# A nanobody against ribonuclease VapC: design review

The starting design is a 115-residue nanobody (VHH) modelled against the bacterial ribonuclease VapC, where it sits across a patch of helices and loops. Every structure and every statement about binding here comes from computation, not experiment.

Target sequence: MRQIFVDTSFWYAHAFAGDPHHQEAAAFLNHISATLVTSNFVFDELMTILRYDFGHHVAVKYGKHLRESKICTLIRLNADDEETAWSLFLKYGDQNFSFTDCTSFALMRRLGINEAAAFDGHFDAAGFIRLPEVPLRKNPR

Starting design: QLQLVESGGGLVQAGGSMRLSCAASRNIIRYHMGWHRQAPGKQRELVAKIYGGSIDYADSVKGRFTISRDNTKNTVYLQMNSLKVEDTAVYYCAAGYFSSYYSYWGQGTQVTVSS

Modelled complex:
Amino acid sequence: MRQIFVDTSFWYAHAFAGDPHHQEAAAFLNHISATLVTSNFVFDELMTILRYDFGHHVAVKYGKHLRESKICTLIRLNADDEETAWSLFLKYGDQNFSFTDCTSFALMRRLGINEAAAFDGHFDAAGFIRLPEVPLRKNPR
Amino acid sequence: QLQLVESGGGLVQAGGSMRLSCAASRNIIRYHMGWHRQAPGKQRELVAKIYGGSIDYADSVKGRFTISRDNTKNTVYLQMNSLKVEDTAVYYCAAGYFSSYYSYWGQGTQVTVSS
């Protein structure tokens, strides 16, 4: 079964109607026929930035959407995943990978997931297939 | 929602200097901030970006331009020295939570460098 990991940047674009990739994120979720996976670390990061940008009630509304979703599975990393993430974080000092990125990479490795829905370039740089495919020099607005 | 407003653009002679400012409507400490520019008929390109202690410049401006930020004033600056006609463009301030991905953009300010 096809599995796609969904990154914080993708969720953020979906949650914010003014985001340059909002329409693309919405279309992707409406038409994709794959099992969507995200993580407790992505959820943590997402709730934090949504609350900061849009307030508590927006973060809660979107968080409930994800926690109650029938199309996306929210997975908790295990201790081995976290240790792998730490090792990746130490190894890639010359990349701008966040620790959350490294937790995503660790989980994807364990689950054999090769595709990520994301709008930043870190998943490409880590060797994953980034979806939806978007030209990096697309018109900013 | 974060709003960004650029200022400081205008006409300047080649070899001159100019400082652009980007005023943000809220605290910017958590954002990746960047300056981009778009010359007529060309694609928009990154000029400089800043996040925490990390700063990067496009090769074409390295040594001539300096990006800085003042978190207490919620303002990002672009100091442009030794300006060339090729630097003529609309300059845009941009902000986002993710590296090299910008969710918020200003309206732009015109910089015109005359020979």

Numbering is sequential along each chain rather than by an antibody scheme, and residues belong to the binder unless assigned to the target.

CDR3 supplies most of the interface. Tyr97 and Phe98 rest on target Tyr12 and Ile49, Tyr101 and Ser103 hydrogen-bond to target Asp19, and Tyr104 bonds to target Tyr12 and Asp53. From CDR1, Arg26 and Arg30 lie against target Tyr52, while Arg26 and Tyr31 reach target Asp53. In the framework, Gln1 touches target Phe16 and Phe54, and Gln43 bonds to target Arg137.

Each candidate is built on the reference, the best design so far, and compared with it.

## Ile29 to Asp, Tyr102 to Phe

Aspartate in place of Ile29, with phenylalanine in place of Tyr102, is predicted to improve binding. Position 29 in CDR1 has no stable target contact before or after, and either ring at 102 only grazes target Pro20. Ser100, however, gains hydrogen bonds to target Asp120 and the backbone of target Gly121, suggesting an indirect effect on how CDR3 sits. This candidate becomes the reference.

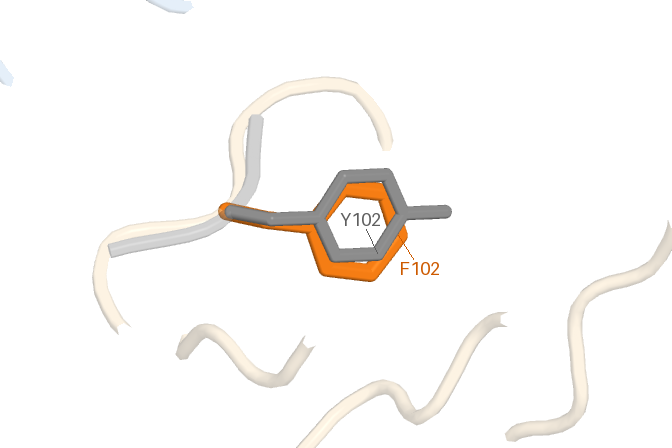
Phenylalanine in place of Tyr102, with the old side chain gray and the new one orange; target residues, blue in other close-ups, are too distant to be drawn. The close-ups each come from a single predicted structure, whose polar contacts are dashed; the text follows the consensus of the predictions, so the two can differ.

## Tyr31 to Ala, Ser103 to Ala

Alanine in place of both Tyr31 and Ser103 is predicted to impair binding severely. In the reference, their hydroxyls bond to target Asp53 and Asp19 respectively. A methyl group offers a carboxylate no hydrogen bond, so either loss could explain why this candidate cannot be placed reliably on the target.

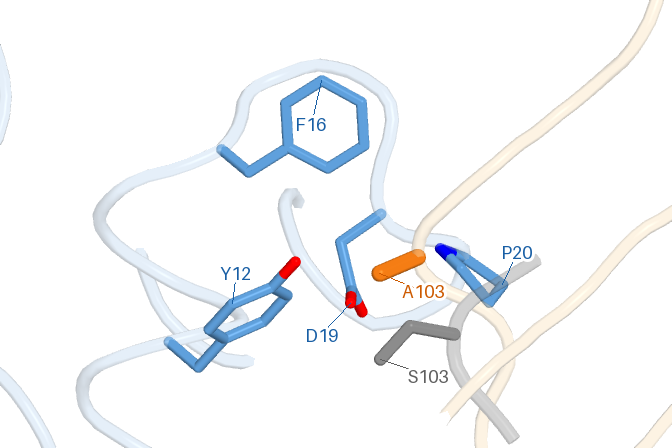
Alanine in place of Ser103, beside target Tyr12, Phe16, Asp19 and Pro20.

## Asn27 to Met, Ser103 to Asn

With methionine in place of Asn27 and asparagine in place of Ser103, predicted binding is greatly impaired, and no dependable pose emerges. Asn27 only brushes target Tyr52, whereas Ser103 rests on target Tyr12 and bonds to target Asp19. That makes position 103 the likelier cause: asparagine is polar too, but may be too large for the site.

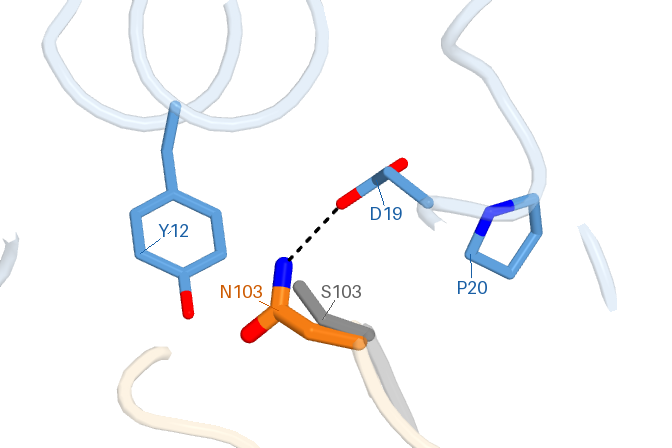
Asparagine in place of Ser103, near target Tyr12, Asp19 and Pro20.

## Ser100 to Gly, Ser103 to Pro

Glycine in place of Ser100 and proline in place of Ser103 are together predicted to impair binding sharply. The two serines tie CDR3 to target Asp120, Gly121 and Asp19. Both hydroxyls disappear, and glycine loosens a backbone while proline restricts it, so an altered loop shape may also help to leave the pose uncertain.

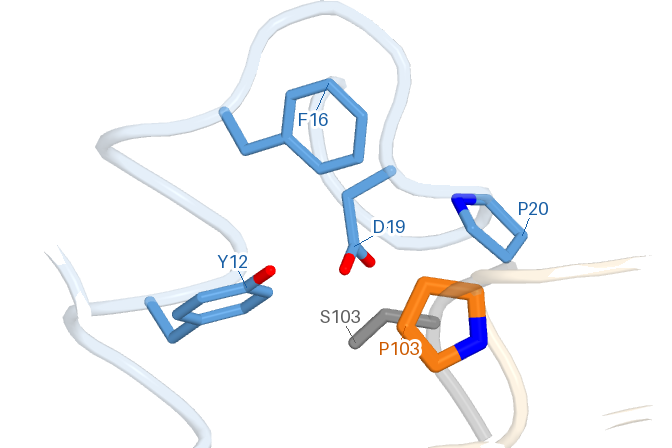
Proline in place of Ser103, with target Tyr12, Phe16, Asp19 and Pro20.

## Phe98 to Ser, Tyr104 to Ile

Putting serine in place of Phe98 and isoleucine in place of Tyr104 is predicted to impair binding greatly. Phe98 covers target Thr8, Ser9, Tyr12, Ile49 and Asp120, a surface that serine is probably too small to span. Isoleucine also lacks the hydroxyl that links Tyr104 to target Tyr12 and Asp53. The modelled complex is too uncertain to show new contacts.

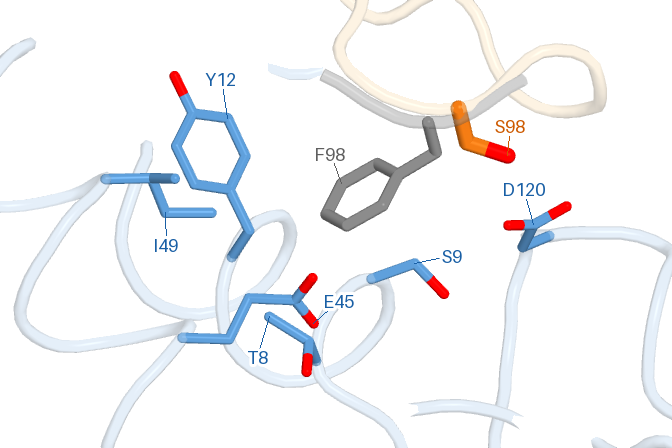
Serine in place of Phe98, laid onto the reference pose among target Thr8, Ser9, Tyr12, Ile49 and Asp120.

## Phe98 to Ile, Ser100 to Gly

This candidate has isoleucine in place of Phe98 and glycine in place of Ser100, a pairing predicted to impair binding severely. It yields no trustworthy pose. Isoleucine remains hydrophobic, but its branched shape may fit target Tyr12 and Ile49 less well than a flat ring. Removing the Ser100 hydroxyl beside target Asp120 could matter as much.

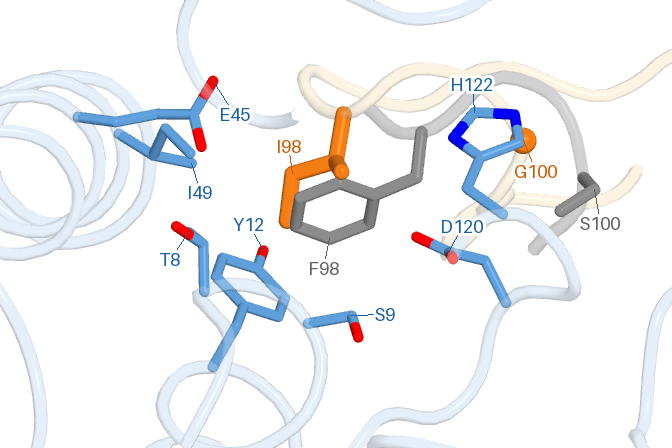
Isoleucine in place of Phe98 and glycine in place of Ser100, near target Tyr12, Ile49, Asp120 and His122.

## Tyr101 to His, Ser103 to Pro

Histidine in place of Tyr101, with proline in place of Ser103, is predicted to impair binding. His101 keeps the bond to target Asp19 and the packing on target Phe119, but leaves target His21. Pro103 lies against target Tyr12, Phe16 and Asp19 without serine's hydrogen bond. Ser99 and Ser100 also lose their bonds to target His122, Asp120 and Gly121, and the added packing apparently fails to compensate.

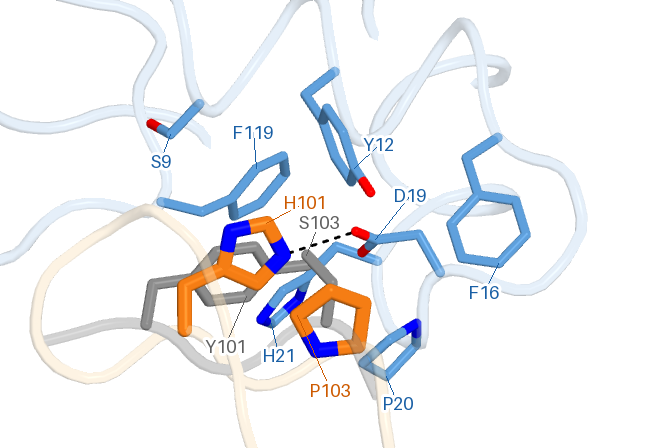
Histidine in place of Tyr101 and proline in place of Ser103, with target Tyr12, Phe16, Asp19, His21 and Phe119.

## Arg30 to Ile, Tyr97 to Leu

Predicted binding is heavily impaired by isoleucine in place of Arg30 together with leucine in place of Tyr97. In the reference, Arg30 lies against target Tyr52, while Tyr97 touches target Tyr12 and Ile49 and bonds to target Asp53. Leucine cannot make that bond, and isoleucine has less reach than arginine. Either could account for the lack of a reliable pose.

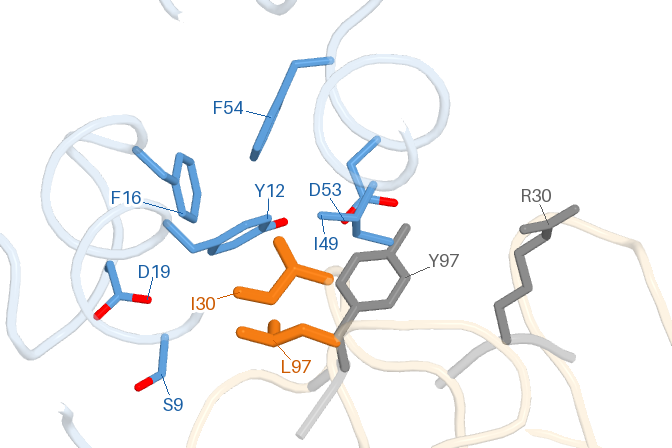
Leucine in place of Tyr97 and isoleucine in place of Arg30, with target Tyr12, Ile49 and Asp53.

## Arg26 to Trp, Arg30 to Ile

Tryptophan in place of Arg26, alongside isoleucine in place of Arg30, is predicted to impair binding greatly. Both arginines meet target Tyr52, and Arg26 also forms a salt bridge with target Asp53. Stripping two positive charges from CDR1 beside an acidic residue is a plausible cause, though the candidate's placement is too doubtful to confirm it.

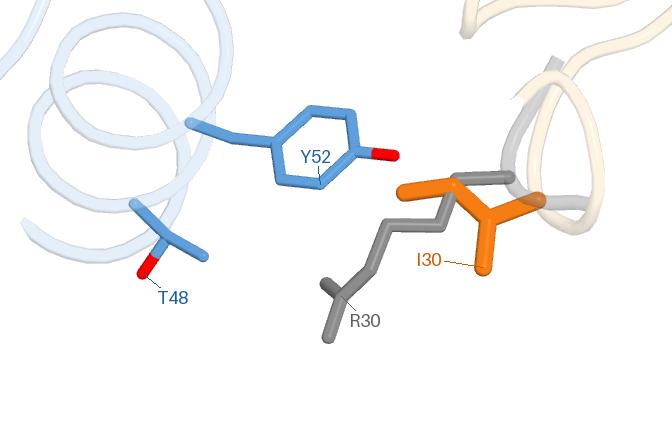
Isoleucine in place of Arg30, laid onto the reference pose beside target Thr48 and Tyr52.

## Phe98 to Asn, Ser103 to Gly

Asparagine in place of Phe98 and glycine in place of Ser103 are predicted to impair binding severely, leaving no settled pose. A small polar amide is probably a poor substitute for the ring against target Tyr12 and Ile49, and glycine has no side chain to offer target Asp19.

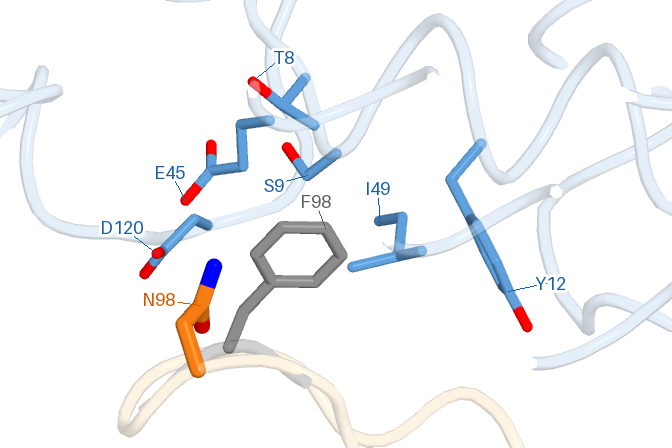
Asparagine in place of Phe98, laid onto the reference pose near target Thr8, Ser9, Tyr12 and Ile49.

## Gly53 to Thr, Ile55 to Thr

Threonine in place of both Gly53 and Ile55 leaves predicted binding essentially unchanged. Neither CDR2 position holds a lasting target contact before or after, which may explain the tolerance. Ser100 gains a backbone hydrogen bond to target Asp120 without evident benefit, and the changes are not carried forward.

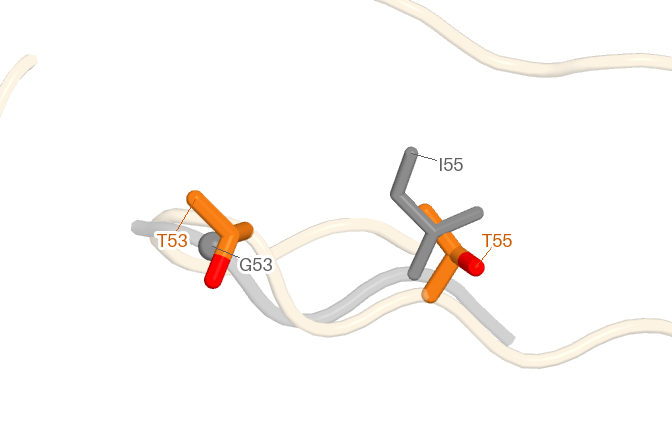
Threonine in place of Gly53 and Ile55, with no target residue near enough to draw.

## His32 to Tyr, Tyr97 to His

Tyrosine in place of His32 and histidine in place of Tyr97 are together predicted to improve binding. His97, a smaller polar ring, preserves the packing on target Tyr12, Ile49 and Asp53 and the hydrogen bond to that aspartate. Neither residue at 32 steadily engages the target. Ser100 gains a backbone bond to target Asp120, while Arg26 loses its salt bridge, so the contacts do not clearly explain the gain. Both changes enter the reference.

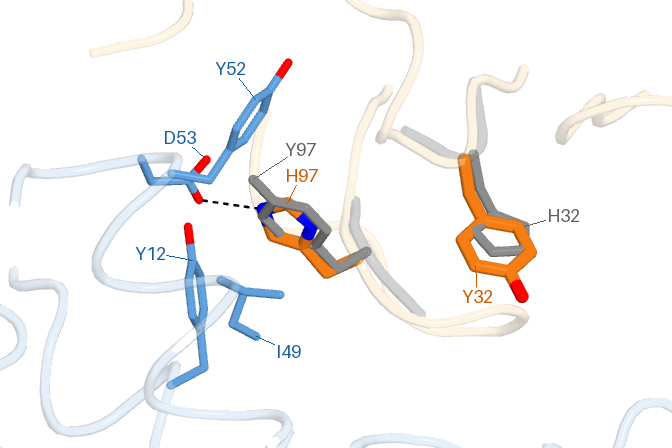
Histidine in place of Tyr97 and tyrosine in place of His32, with target Tyr12, Ile49, Tyr52 and Asp53.

## Tyr51 to Lys, Tyr101 to Thr

Putting lysine in place of Tyr51 and threonine in place of Tyr101 is predicted to improve binding. Position 101 gives up its contacts with target Asp19 and Asp120, but threonine bonds to target His21 and still touches target Phe119. Ser99 gains a bond to target Asp120 and Ser103 now meets target Phe16, perhaps because a smaller neighbor lets CDR3 settle. Position 51 in CDR2 has no stable contact either way, though lysine could contribute indirectly. This candidate becomes the reference.

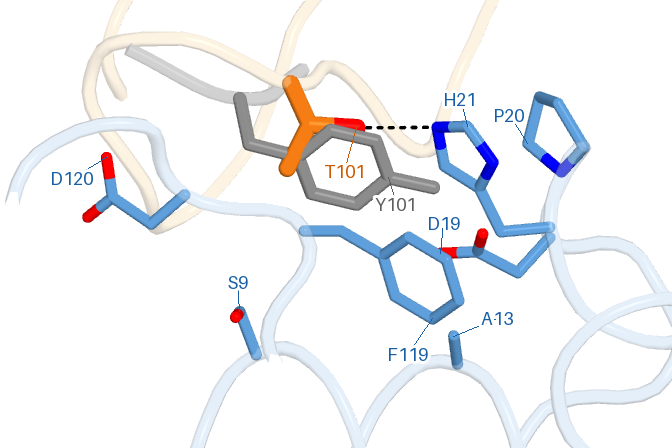
Threonine in place of Tyr101, among target Asp19, His21, Phe119 and Asp120.

## Arg26 to Val, Phe98 to Thr

With valine in place of Arg26 and threonine in place of Phe98, predicted binding is sharply impaired and the pose becomes unreliable. Valine's side chain cannot reproduce arginine's hydrogen bond to the backbone of target Tyr52. Threonine, like the earlier replacements at 98, probably covers too little of the surface around target Tyr12 and Ile49.

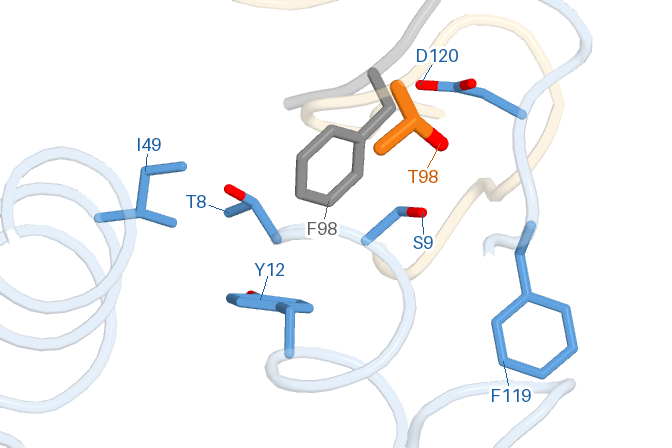
Threonine in place of Phe98, beside target Thr8, Ser9, Tyr12, Ile49 and Asp120.

## Thr101 to Trp, Tyr104 to Val

Tryptophan in place of Thr101, with valine in place of Tyr104, is predicted to impair binding greatly, and no credible complex results. Valine lacks both the ring that meets target Phe16 and the hydroxyl that bonds to target Tyr12 and Asp53. Tryptophan may crowd target His21 and Phe119, although tyrosine and histidine both find room there.

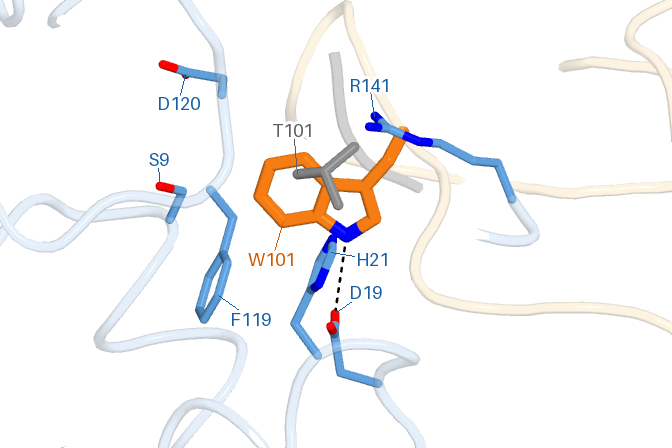
Tryptophan in place of Thr101, near target Asp19, His21, Phe119 and Asp120.

## Arg26 to Lys, Ser103 to Arg

This candidate carries lysine in place of Arg26 and arginine in place of Ser103, which are predicted to impair binding severely. Lys26 keeps the charge but loses the bond to the backbone of target Tyr52. Arg103 touches target Phe16 yet makes no bond to target Asp19, perhaps because it is too long. Ser100 loses a bond to target Asp120, and Thr101 loses its bond to target His21 and its packing on target Phe119. New contacts, including Thr101 with that phenylalanine's backbone and framework Arg44 with target Asn139, apparently do not offset this.

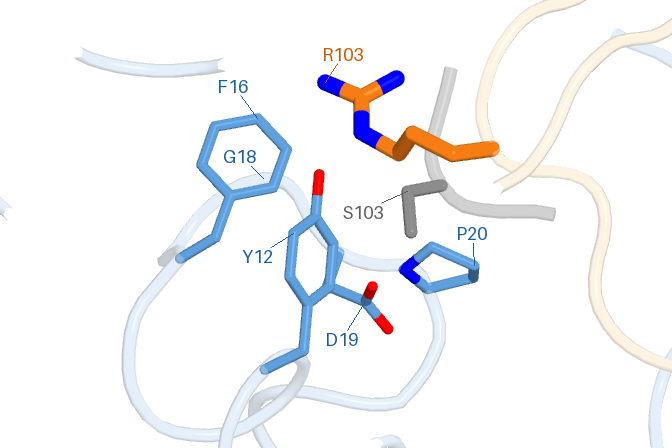
Arginine in place of Ser103, with target Tyr12, Phe16, Gly18, Asp19 and Pro20.

## Arg30 to Glu, Tyr104 to Val

Glutamate in place of Arg30 and valine in place of Tyr104 are predicted to impair binding heavily, with no dependable placement on the target. Valine again removes the ring and hydroxyl that serve target Phe16, Tyr12 and Asp53. Glutamate reverses the charge beside target Tyr52 and may be repelled by the adjacent aspartate. The two effects cannot be separated.

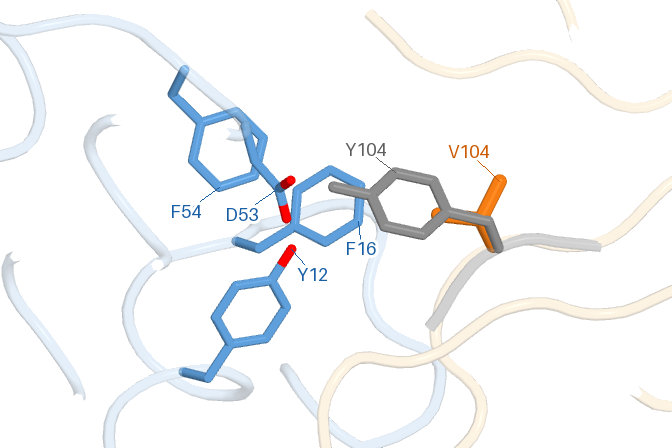
Valine in place of Tyr104, laid onto the reference pose beside target Tyr12, Phe16, Asp53 and Phe54.

## The final design

The best design overall is the reference reached with lysine in place of Tyr51 and threonine in place of Tyr101, which also carries Asp29, Tyr32, His97 and Phe102. Together these changes are predicted to improve binding greatly over the start, and the interface is modelled with confidence.

Final design: QLQLVESGGGLVQAGGSMRLSCAASRNIDRYYMGWHRQAPGKQRELVAKIKGGSIDYADSVKGRFTISRDNTKNTVYLQMNSLKVEDTAVYYCAAGHFSSTFSYWGQGTQVTVSS

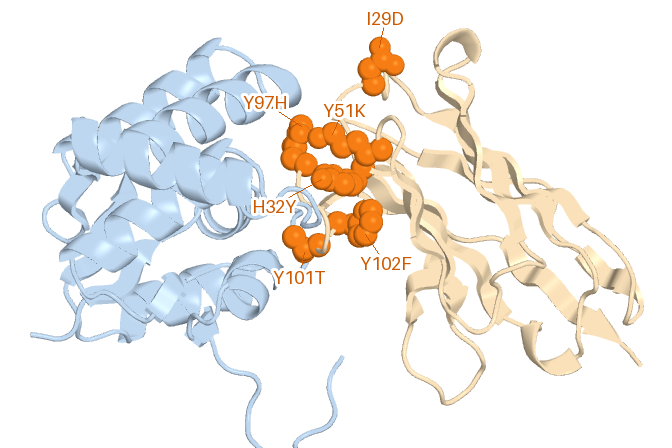
The whole final complex, with the target pale blue, the binder pale orange and the side chains that differ from the start as orange spheres.

## What this target wants from a binder

The predictions favor an aromatic CDR3 core on target Tyr12, Phe16 and Ile49. Phe98 supplies broad hydrophobic packing, while His97 and Tyr104 combine packing with hydrogen bonds to target Asp53. CDR1 supports this with the Tyr31 hydroxyl on the same aspartate and the long side chains of Arg26 and Arg30 on target Tyr52. The Arg26 salt bridge appears dispensable.

Around that core, the predictions favor small hydroxyl-bearing side chains: Ser99 and Ser100 toward target Asp120, Gly121 and His122, Thr101 toward target His21, and Ser103 toward target Asp19. Positions with little direct contact, namely 29, 32, 51, 53, 55 and 102, tolerate the replacements tried.

Because every change comes paired with another, each position's own role remains an inference. Even so, every candidate that replaces Arg26, Arg30, Tyr31, Phe98, Ser100, Ser103 or Tyr104 is predicted to bind less well. The predictions argue against trading the core rings for aliphatic or small polar side chains, giving up the CDR1 arginines, and replacing the serines at 100 and 103 with residues that lack their hydroxyl.